# Design review: a three-helix minibinder for a bacterial Fis-like protein

The target was a putative Fis-like DNA-binding protein from Bacteria; proteins of the Fis family are small, helical and bind DNA. The starting binder was a 76-residue minibinder with three helices, and all the mutations below fell in its second and third helices. The model could not place this starting design on the target with any confidence, so its contacts could not be read. Structures and outcomes alike were computed by a prediction model, not measured, and may not reflect real binding.

Target sequence: MNKFDEVTTLNGFHSPEQTETVTPQETSLRTEVDKALFRYFQHLEDAPVTDLYQMVMSEVEAPLMQAVMRYTGNNQSKASILLGLNRGTLRTKLKQYGML

Starting binder sequence: SELERELERILAEMRDPRRREAGREFAEALVAAGERLEARHRAMGVPEEAVEDLREFFEALYRHHLRQLRRRVAQQ

In silico complex, binder last:
Amino acid sequence: MNKFDEVTTLNGFHSPEQTETVTPQETSLRTEVDKALFRYFQHLEDAPVTDLYQMVMSEVEAPLMQAVMRYTGNNQSKASILLGLNRGTLRTKLKQYGML
Amino acid sequence: SELERELERILAEMRDPRRREAGREFAEALVAAGERLEARHRAMGVPEEAVEDLREFFEALYRHHLRQLRRRVAQQ
Repeated sequence: MNKFDEVTTLNGFHSPEQTETVTPQETSLRTEVDKALFRYFQHLEDAPVTDLYQMVMSEVEAPLMQAVMRYTGNNQSKASILLGLNRGTLRTKLKQYGML
Repeated sequence: SELERELERILAEMRDPRRREAGREFAEALVAAGERLEARHRAMGVPEEAVEDLREFFEALYRHHLRQLRRRVAQQ
């Protein structure tokens, strides 16, 4: 909650209990992901899931890396600046995903 | 699917062929990523309802991508 309060706690959204008052931010990716994950954990119950962080994040990170490398014409220096990663970190991730 | 039809409608309005191709490739990568994650969860014996919720997760990413593409069309 606190890390979301720094950006999303706007005065006009104290209680959006009204069903019709939807702003573009309320249909945001974060909101949709929160909803899906809430149901995911309800349906998961006691199923033995492990390594969930890596499993989910690698599937999102791989297409991001691919898109950035294509956009920069495989220029690692430009890609590192675009992604906000140092060059060494970028190279490690590219090796991890078989892009190097 | 309805999301794929919307993607093609938006891409048809993009004037820059490079942006159009990049937009399509990213959408296809999201679909492939979702399918891989679902397959891994099924292999672990996760209930199908939870697998379907992961599909919703990737559909949210897909819809976000569509919103970004619409913004680019509006700005061209």

1. The first mutant combined E25Q and R40M in helix 2 with H64I in helix 3, and it was inferior by the score, so the starting design remained the working design. Gln25 gave up a negative charge, Met40 gave up a positive one, and Ile64 replaced a polar ring with a greasy chain. Neither version was placed confidently, so the loss cannot be pinned on any one of the three.

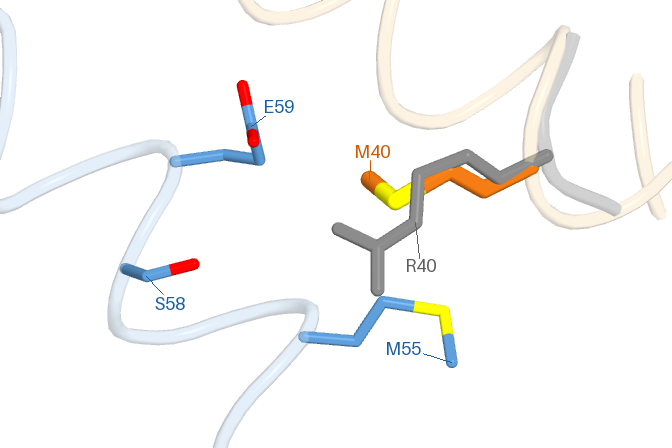
R40M in close-up, with the old side chain gray, the new one orange and target residues Met55, Ser58 and Glu59 blue. In every panel, a dashed line is a polar contact in that particular model; the text goes by what most predictions agree on, which may be fewer bonds.

2. R19A, in helix 2, left predicted affinity essentially unchanged, and the working design was kept. The mutation removed a long, positively charged side chain. Ala19 had no steady contact with the target, which fits a position that mattered little here.

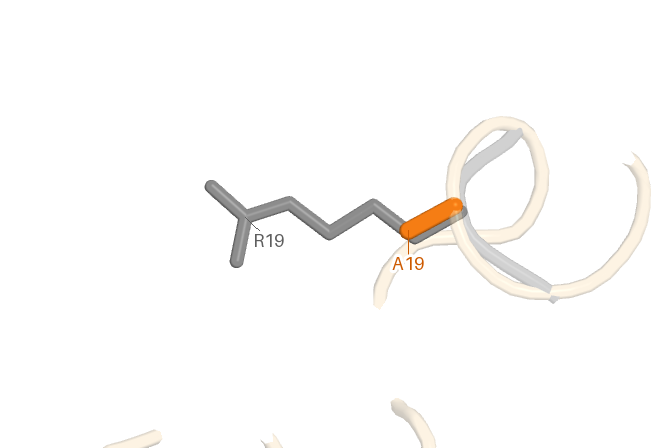
R19A in close-up, with the old binder laid onto the new pose and no target residue close enough to be drawn.

3. A33Y put a large aromatic ring in the middle of helix 2, and computed binding went down. The working design kept Ala33. No confident contacts were available for either side chain; one possible reading is that the site had little room for a bulky ring.

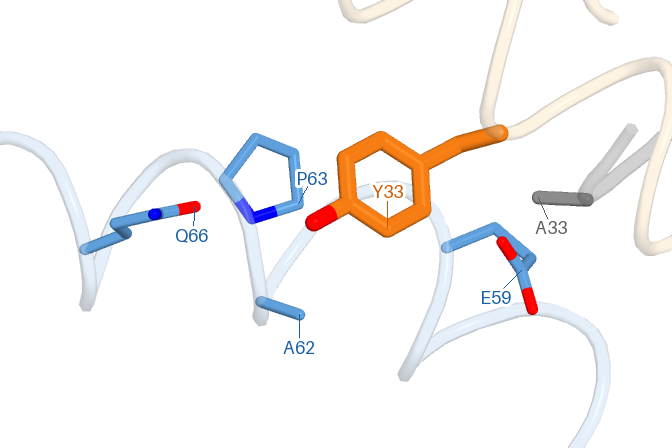
A33Y in close-up, with target residues Glu59, Ala62, Pro63 and Gln66.

4. F26W and R36H in helix 2 were joined with E49L at the start of helix 3, and the mutant scored level with the working design, which stayed in place. Trp26 kept an aromatic side chain, His36 weakened a positive charge, and Leu49 replaced an acid with a greasy group. Gains and losses among the three may have cancelled, but without a confident pose the contacts could not show it.

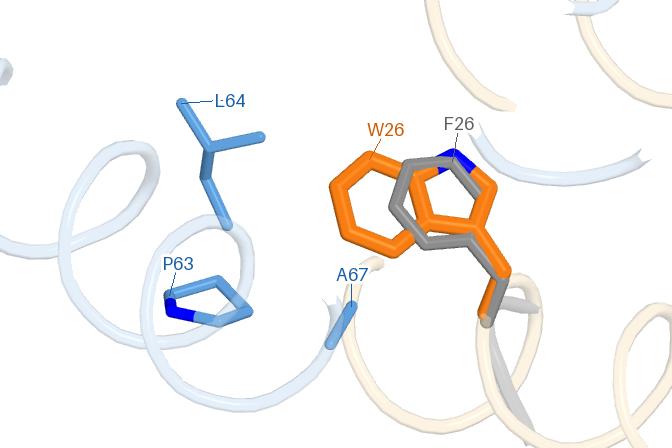
F26W in close-up, with the old binder laid onto the new pose and target residues Pro63, Leu64 and Ala67.

5. A33T returned to the same helix 2 position with a much smaller change, and it was computed to be unfavorable. Ala33 stayed. Threonine is only modestly larger than alanine but adds a hydroxyl group. With tyrosine also worse, the site seemed to favor a small, nonpolar side chain, though no confident contact was there to confirm it.

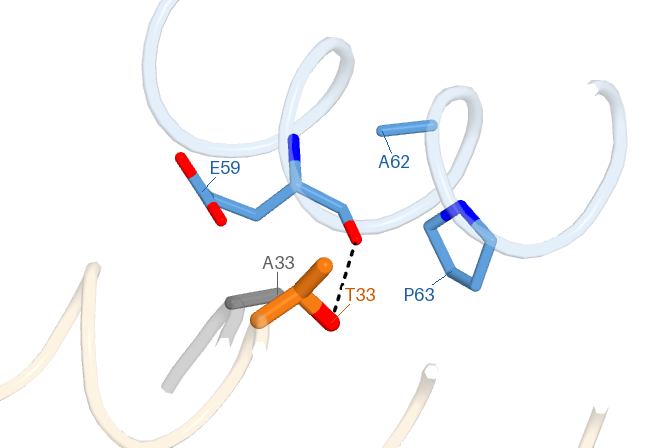
A33T in close-up, with target residues Glu59, Ala62 and Pro63.

6. L37K exchanged a greasy side chain in helix 2 for a long, charged one, and predicted affinity fell. Leu37 was retained. The contacts were unreadable before and after, but a lysine would be costly if this position faced a nonpolar surface.

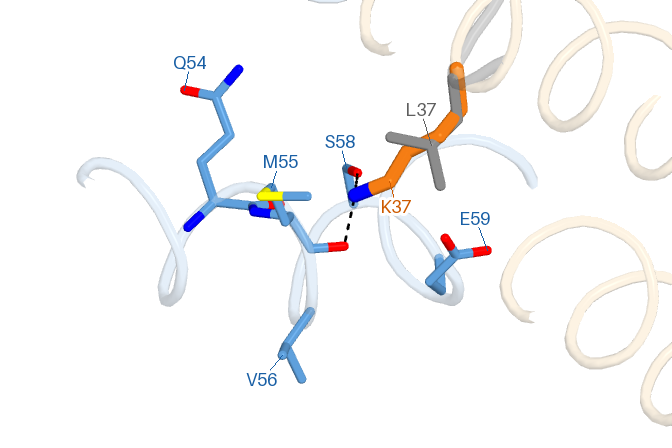
L37K in close-up, with the old binder laid onto the new pose and target residues Gln54, Met55, Val56, Ser58 and Glu59.

7. R36L, one residue earlier in helix 2, was inferior by the score, and the working design held on to Arg36. Leucine cannot carry the positive charge that arginine offers to an acidic neighbor. That loss may have been the reason, although neither side chain had a confident placement.

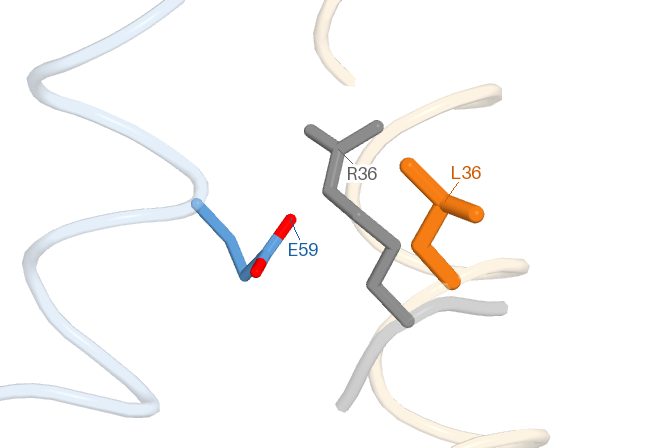
R36L in close-up, with target residue Glu59.

8. L37V in helix 2, together with L61I and H64W in helix 3, was superior by the score and became the new working design. Contacts could now be read: Val37 lay against target Met55 and Glu59, Ile61 against target Leu29 and Val60, and Trp64 against target Leu29. Nonpolar side chains facing these largely nonpolar neighbors offer a plausible reason, but the three mutations came together and none can claim the gain alone.

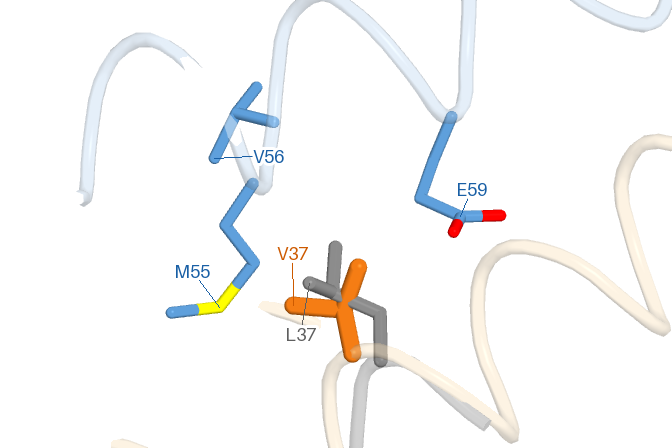
L37V in close-up, with target residues Met55, Val56 and Glu59.

9. R36D reversed the charge at position 36 of helix 2, and computed binding went down, so Arg36 stayed. In the working design, Arg36 lay against target Glu59 and formed a salt bridge with it. Asp36 had no confident placement, and its negative charge would be expected to repel Glu59 rather than attract it.

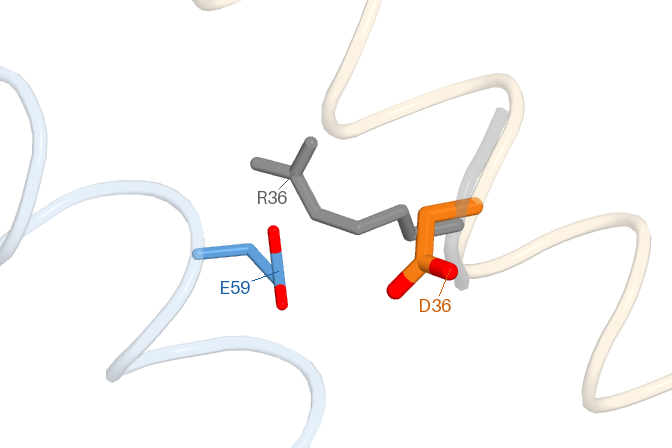
R36D in close-up, with target residue Glu59.

10. R67E made a similar reversal in helix 3 and was computed to be unfavorable; the working design was left as it was. Arg67 had touched target Thr27 and formed a salt bridge with target Glu32. Glu67 kept no steady contact, as might be expected when one acid is set near another.

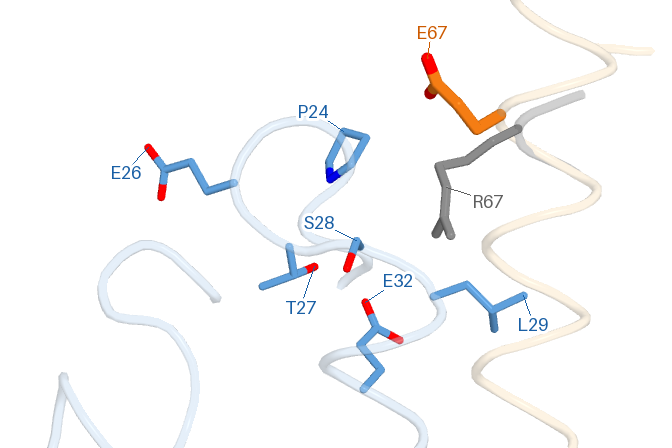
R67E in close-up, with target residues Pro24, Glu26, Thr27, Ser28, Leu29 and Glu32.

11. L54M, in helix 3, raised predicted affinity, and Met54 was carried forward in a new working design. Leu54 had rested on target Tyr40; Met54 kept that contact and added target Val56. Methionine's longer, flexible and still nonpolar chain may account for the wider reach. Elsewhere, the unchanged binder Glu21 gained a salt bridge with target Arg70, which may also have contributed.

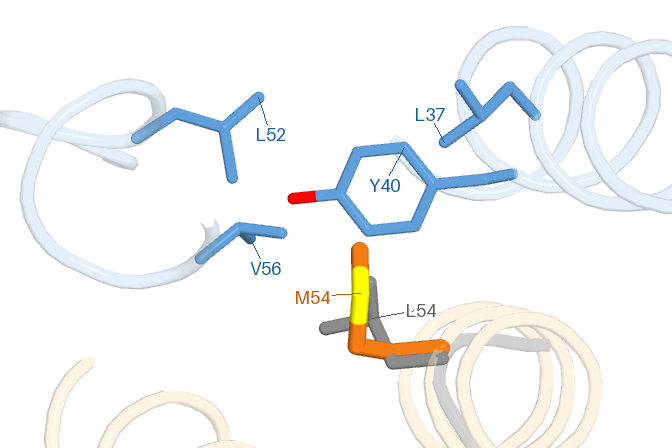
L54M in close-up, with target residues Leu37, Tyr40, Leu52 and Val56.

12. R19A was tried again, now on the improved design, and computed binding again showed no real change. Arg19 therefore stayed. It had made no steady contact, and Ala19 managed only a marginal one with target Tyr71. Nearby, binder Arg18 came to rest on target Tyr71, Glu25 on target Arg70 and Phe26 on target Leu64, yet these additions brought no predicted advantage.

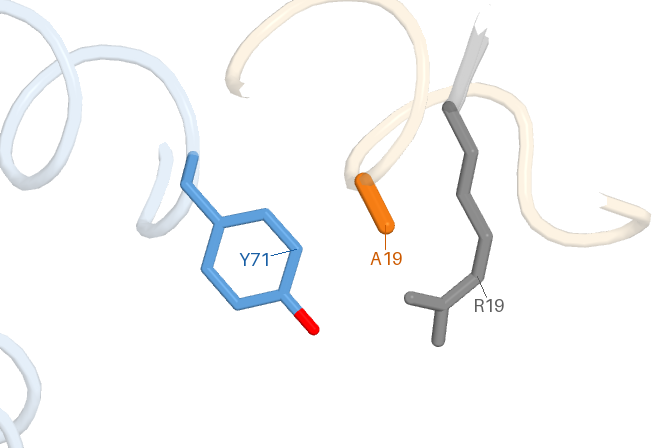
R19A in close-up on the later design, with target residue Tyr71.

13. A27G, in helix 2, was computed to be favorable, and Gly27 entered the working design. The contacts do not explain why. Neither Ala27 nor Gly27 touched the target steadily, and the salt bridge between binder Glu21 and target Arg70 was lost. Glycine usually makes a helix more flexible, so the gain should not be taken as a general rule.

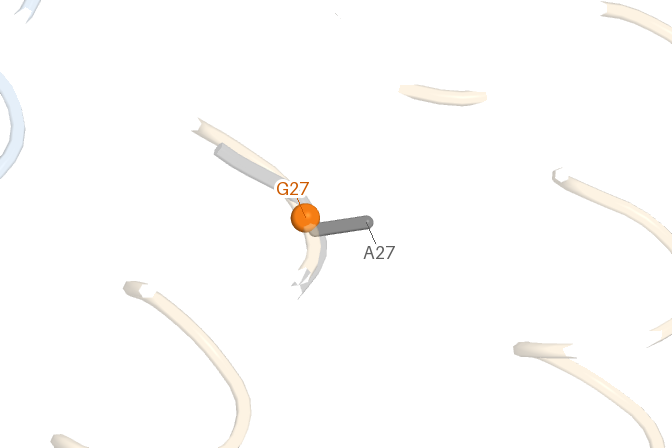
A27G in close-up, with no target residue close enough to be drawn.

14. E21T, near the start of helix 2, was superior by the score, and Thr21 joined the working design. This too was a puzzle on contacts alone: Glu21 had lain against target Arg70, an oppositely charged partner, while the smaller, uncharged Thr21 made no steady contact.

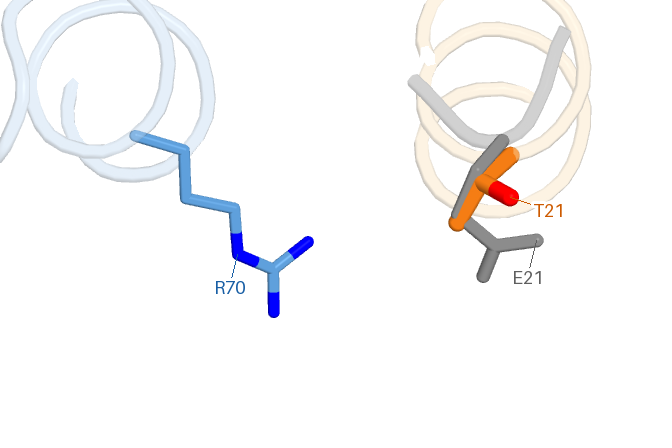
E21T in close-up, with target residue Arg70.

15. R19A, T21D and E38M, all in helix 2, were combined, and predicted affinity fell; the working design was unchanged. Contacts actually increased. Ala19 and binder Arg18 lay against target Tyr71, Asp21 against target Arg70, and binder Glu25 touched and hydrogen-bonded to target Gln66. Met38, like Glu38 before it, made no steady contact. The added contacts do not explain the loss, and no single mutation can be blamed.

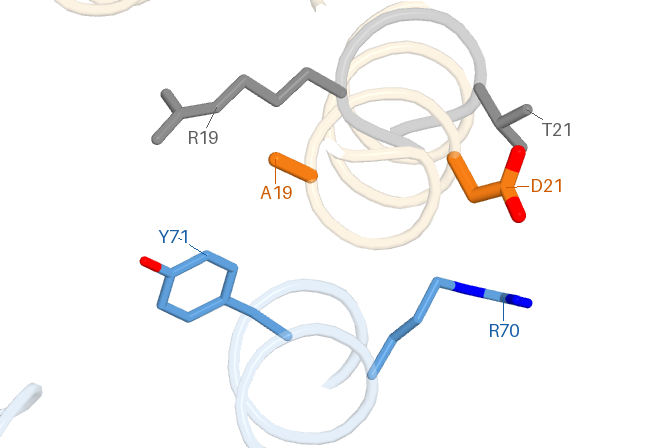
R19A and T21D in close-up, with target residues Arg70 and Tyr71.

16. R19A by itself, on the current design, was this time inferior by the score, and Arg19 was kept. Neither side chain made a steady contact with the target, so the interface gives no reason for the drop. The effect of this mutation evidently depended on the rest of the binder.

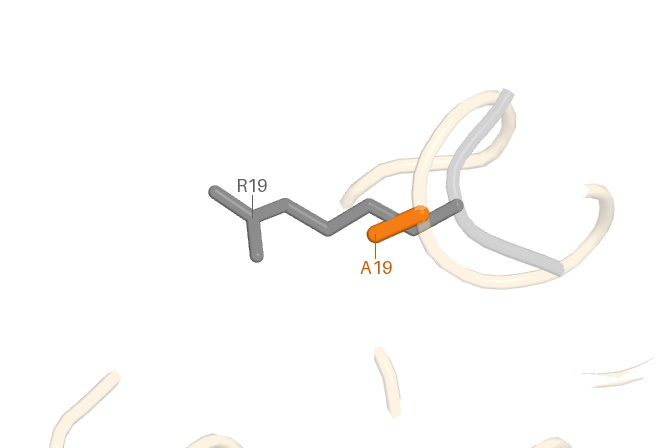
R19A in close-up on the current design, with no target residue close enough to be drawn.

17. R63P, in the middle of helix 3, sent computed binding down sharply, and Arg63 was retained. Arg63 had formed a salt bridge with target Glu32, whereas Pro63 had no confident placement. Proline removes the charge and also tends to break a helix, so either effect, or both, could lie behind so large a loss.

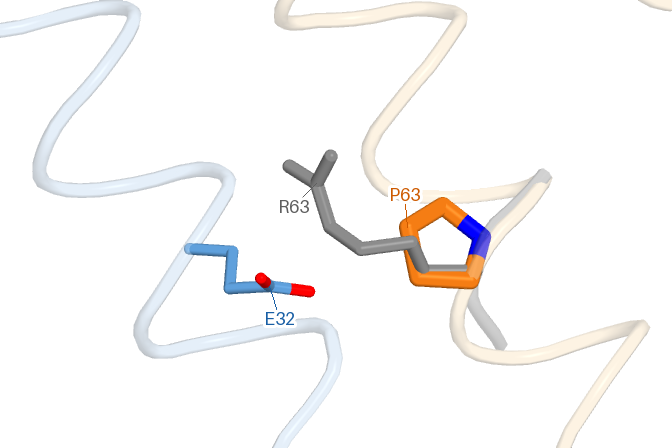
R63P in close-up, with the mutant laid onto the earlier design's pose and target residue Glu32.

The final working design was therefore the one carrying L37V, L61I, H64W, L54M, A27G and E21T. It was predicted to be far better than the starting design, with a confidently placed interface.

Final binder sequence: SELERELERILAEMRDPRRRTAGREFGEALVAAGERVEARHRAMGVPEEAVEDMREFFEAIYRWHLRQLRRRVAQQ

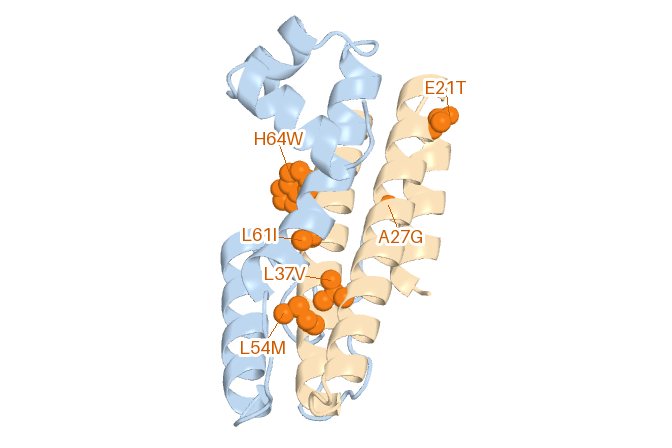
The whole final complex, with the target pale blue, the binder pale orange and the side chains that differ from the start shown as orange spheres.

What this target wants, as far as the predictions go, is a greasy strip flanked by well-placed charges. In helix 3, Met54, Phe57, Phe58, Ile61 and Trp64 of the binder met a mostly nonpolar surface that included target Leu29, Val33, Leu37, Tyr40, Val56 and Val60. The predictions favor nonpolar side chains there, with methionine preferred to leucine at 54. In helix 2, Val37 sat on target Met55 and Glu59; lysine at 37 fared worse, while the case for valine over leucine rests on a combined mutant.

Around that strip, the target's acids call for arginines: Arg36 for target Glu59, Arg63 and Arg67 for Glu32, and Arg71 for Glu26. Acidic replacements at 36 and 67 were unfavorable, as was leucine at 36; histidine at 36 was tested only in company, without a net change. Binder acids suited the target's basic residues, with Glu25 pairing with Arg70 and Glu56 with Arg39, while Asp53 hydrogen-bonded to His43 and to the backbone of Tyr40.

Position 33, against target Glu59, is best left as alanine, since both larger replacements lost ground. Proline should be kept out of helix 3 at position 63. Arg19 is best left alone, since alanine there never helped. Gly27 and Thr21 were predicted improvements without a visible cause, and deserve more caution than the rest.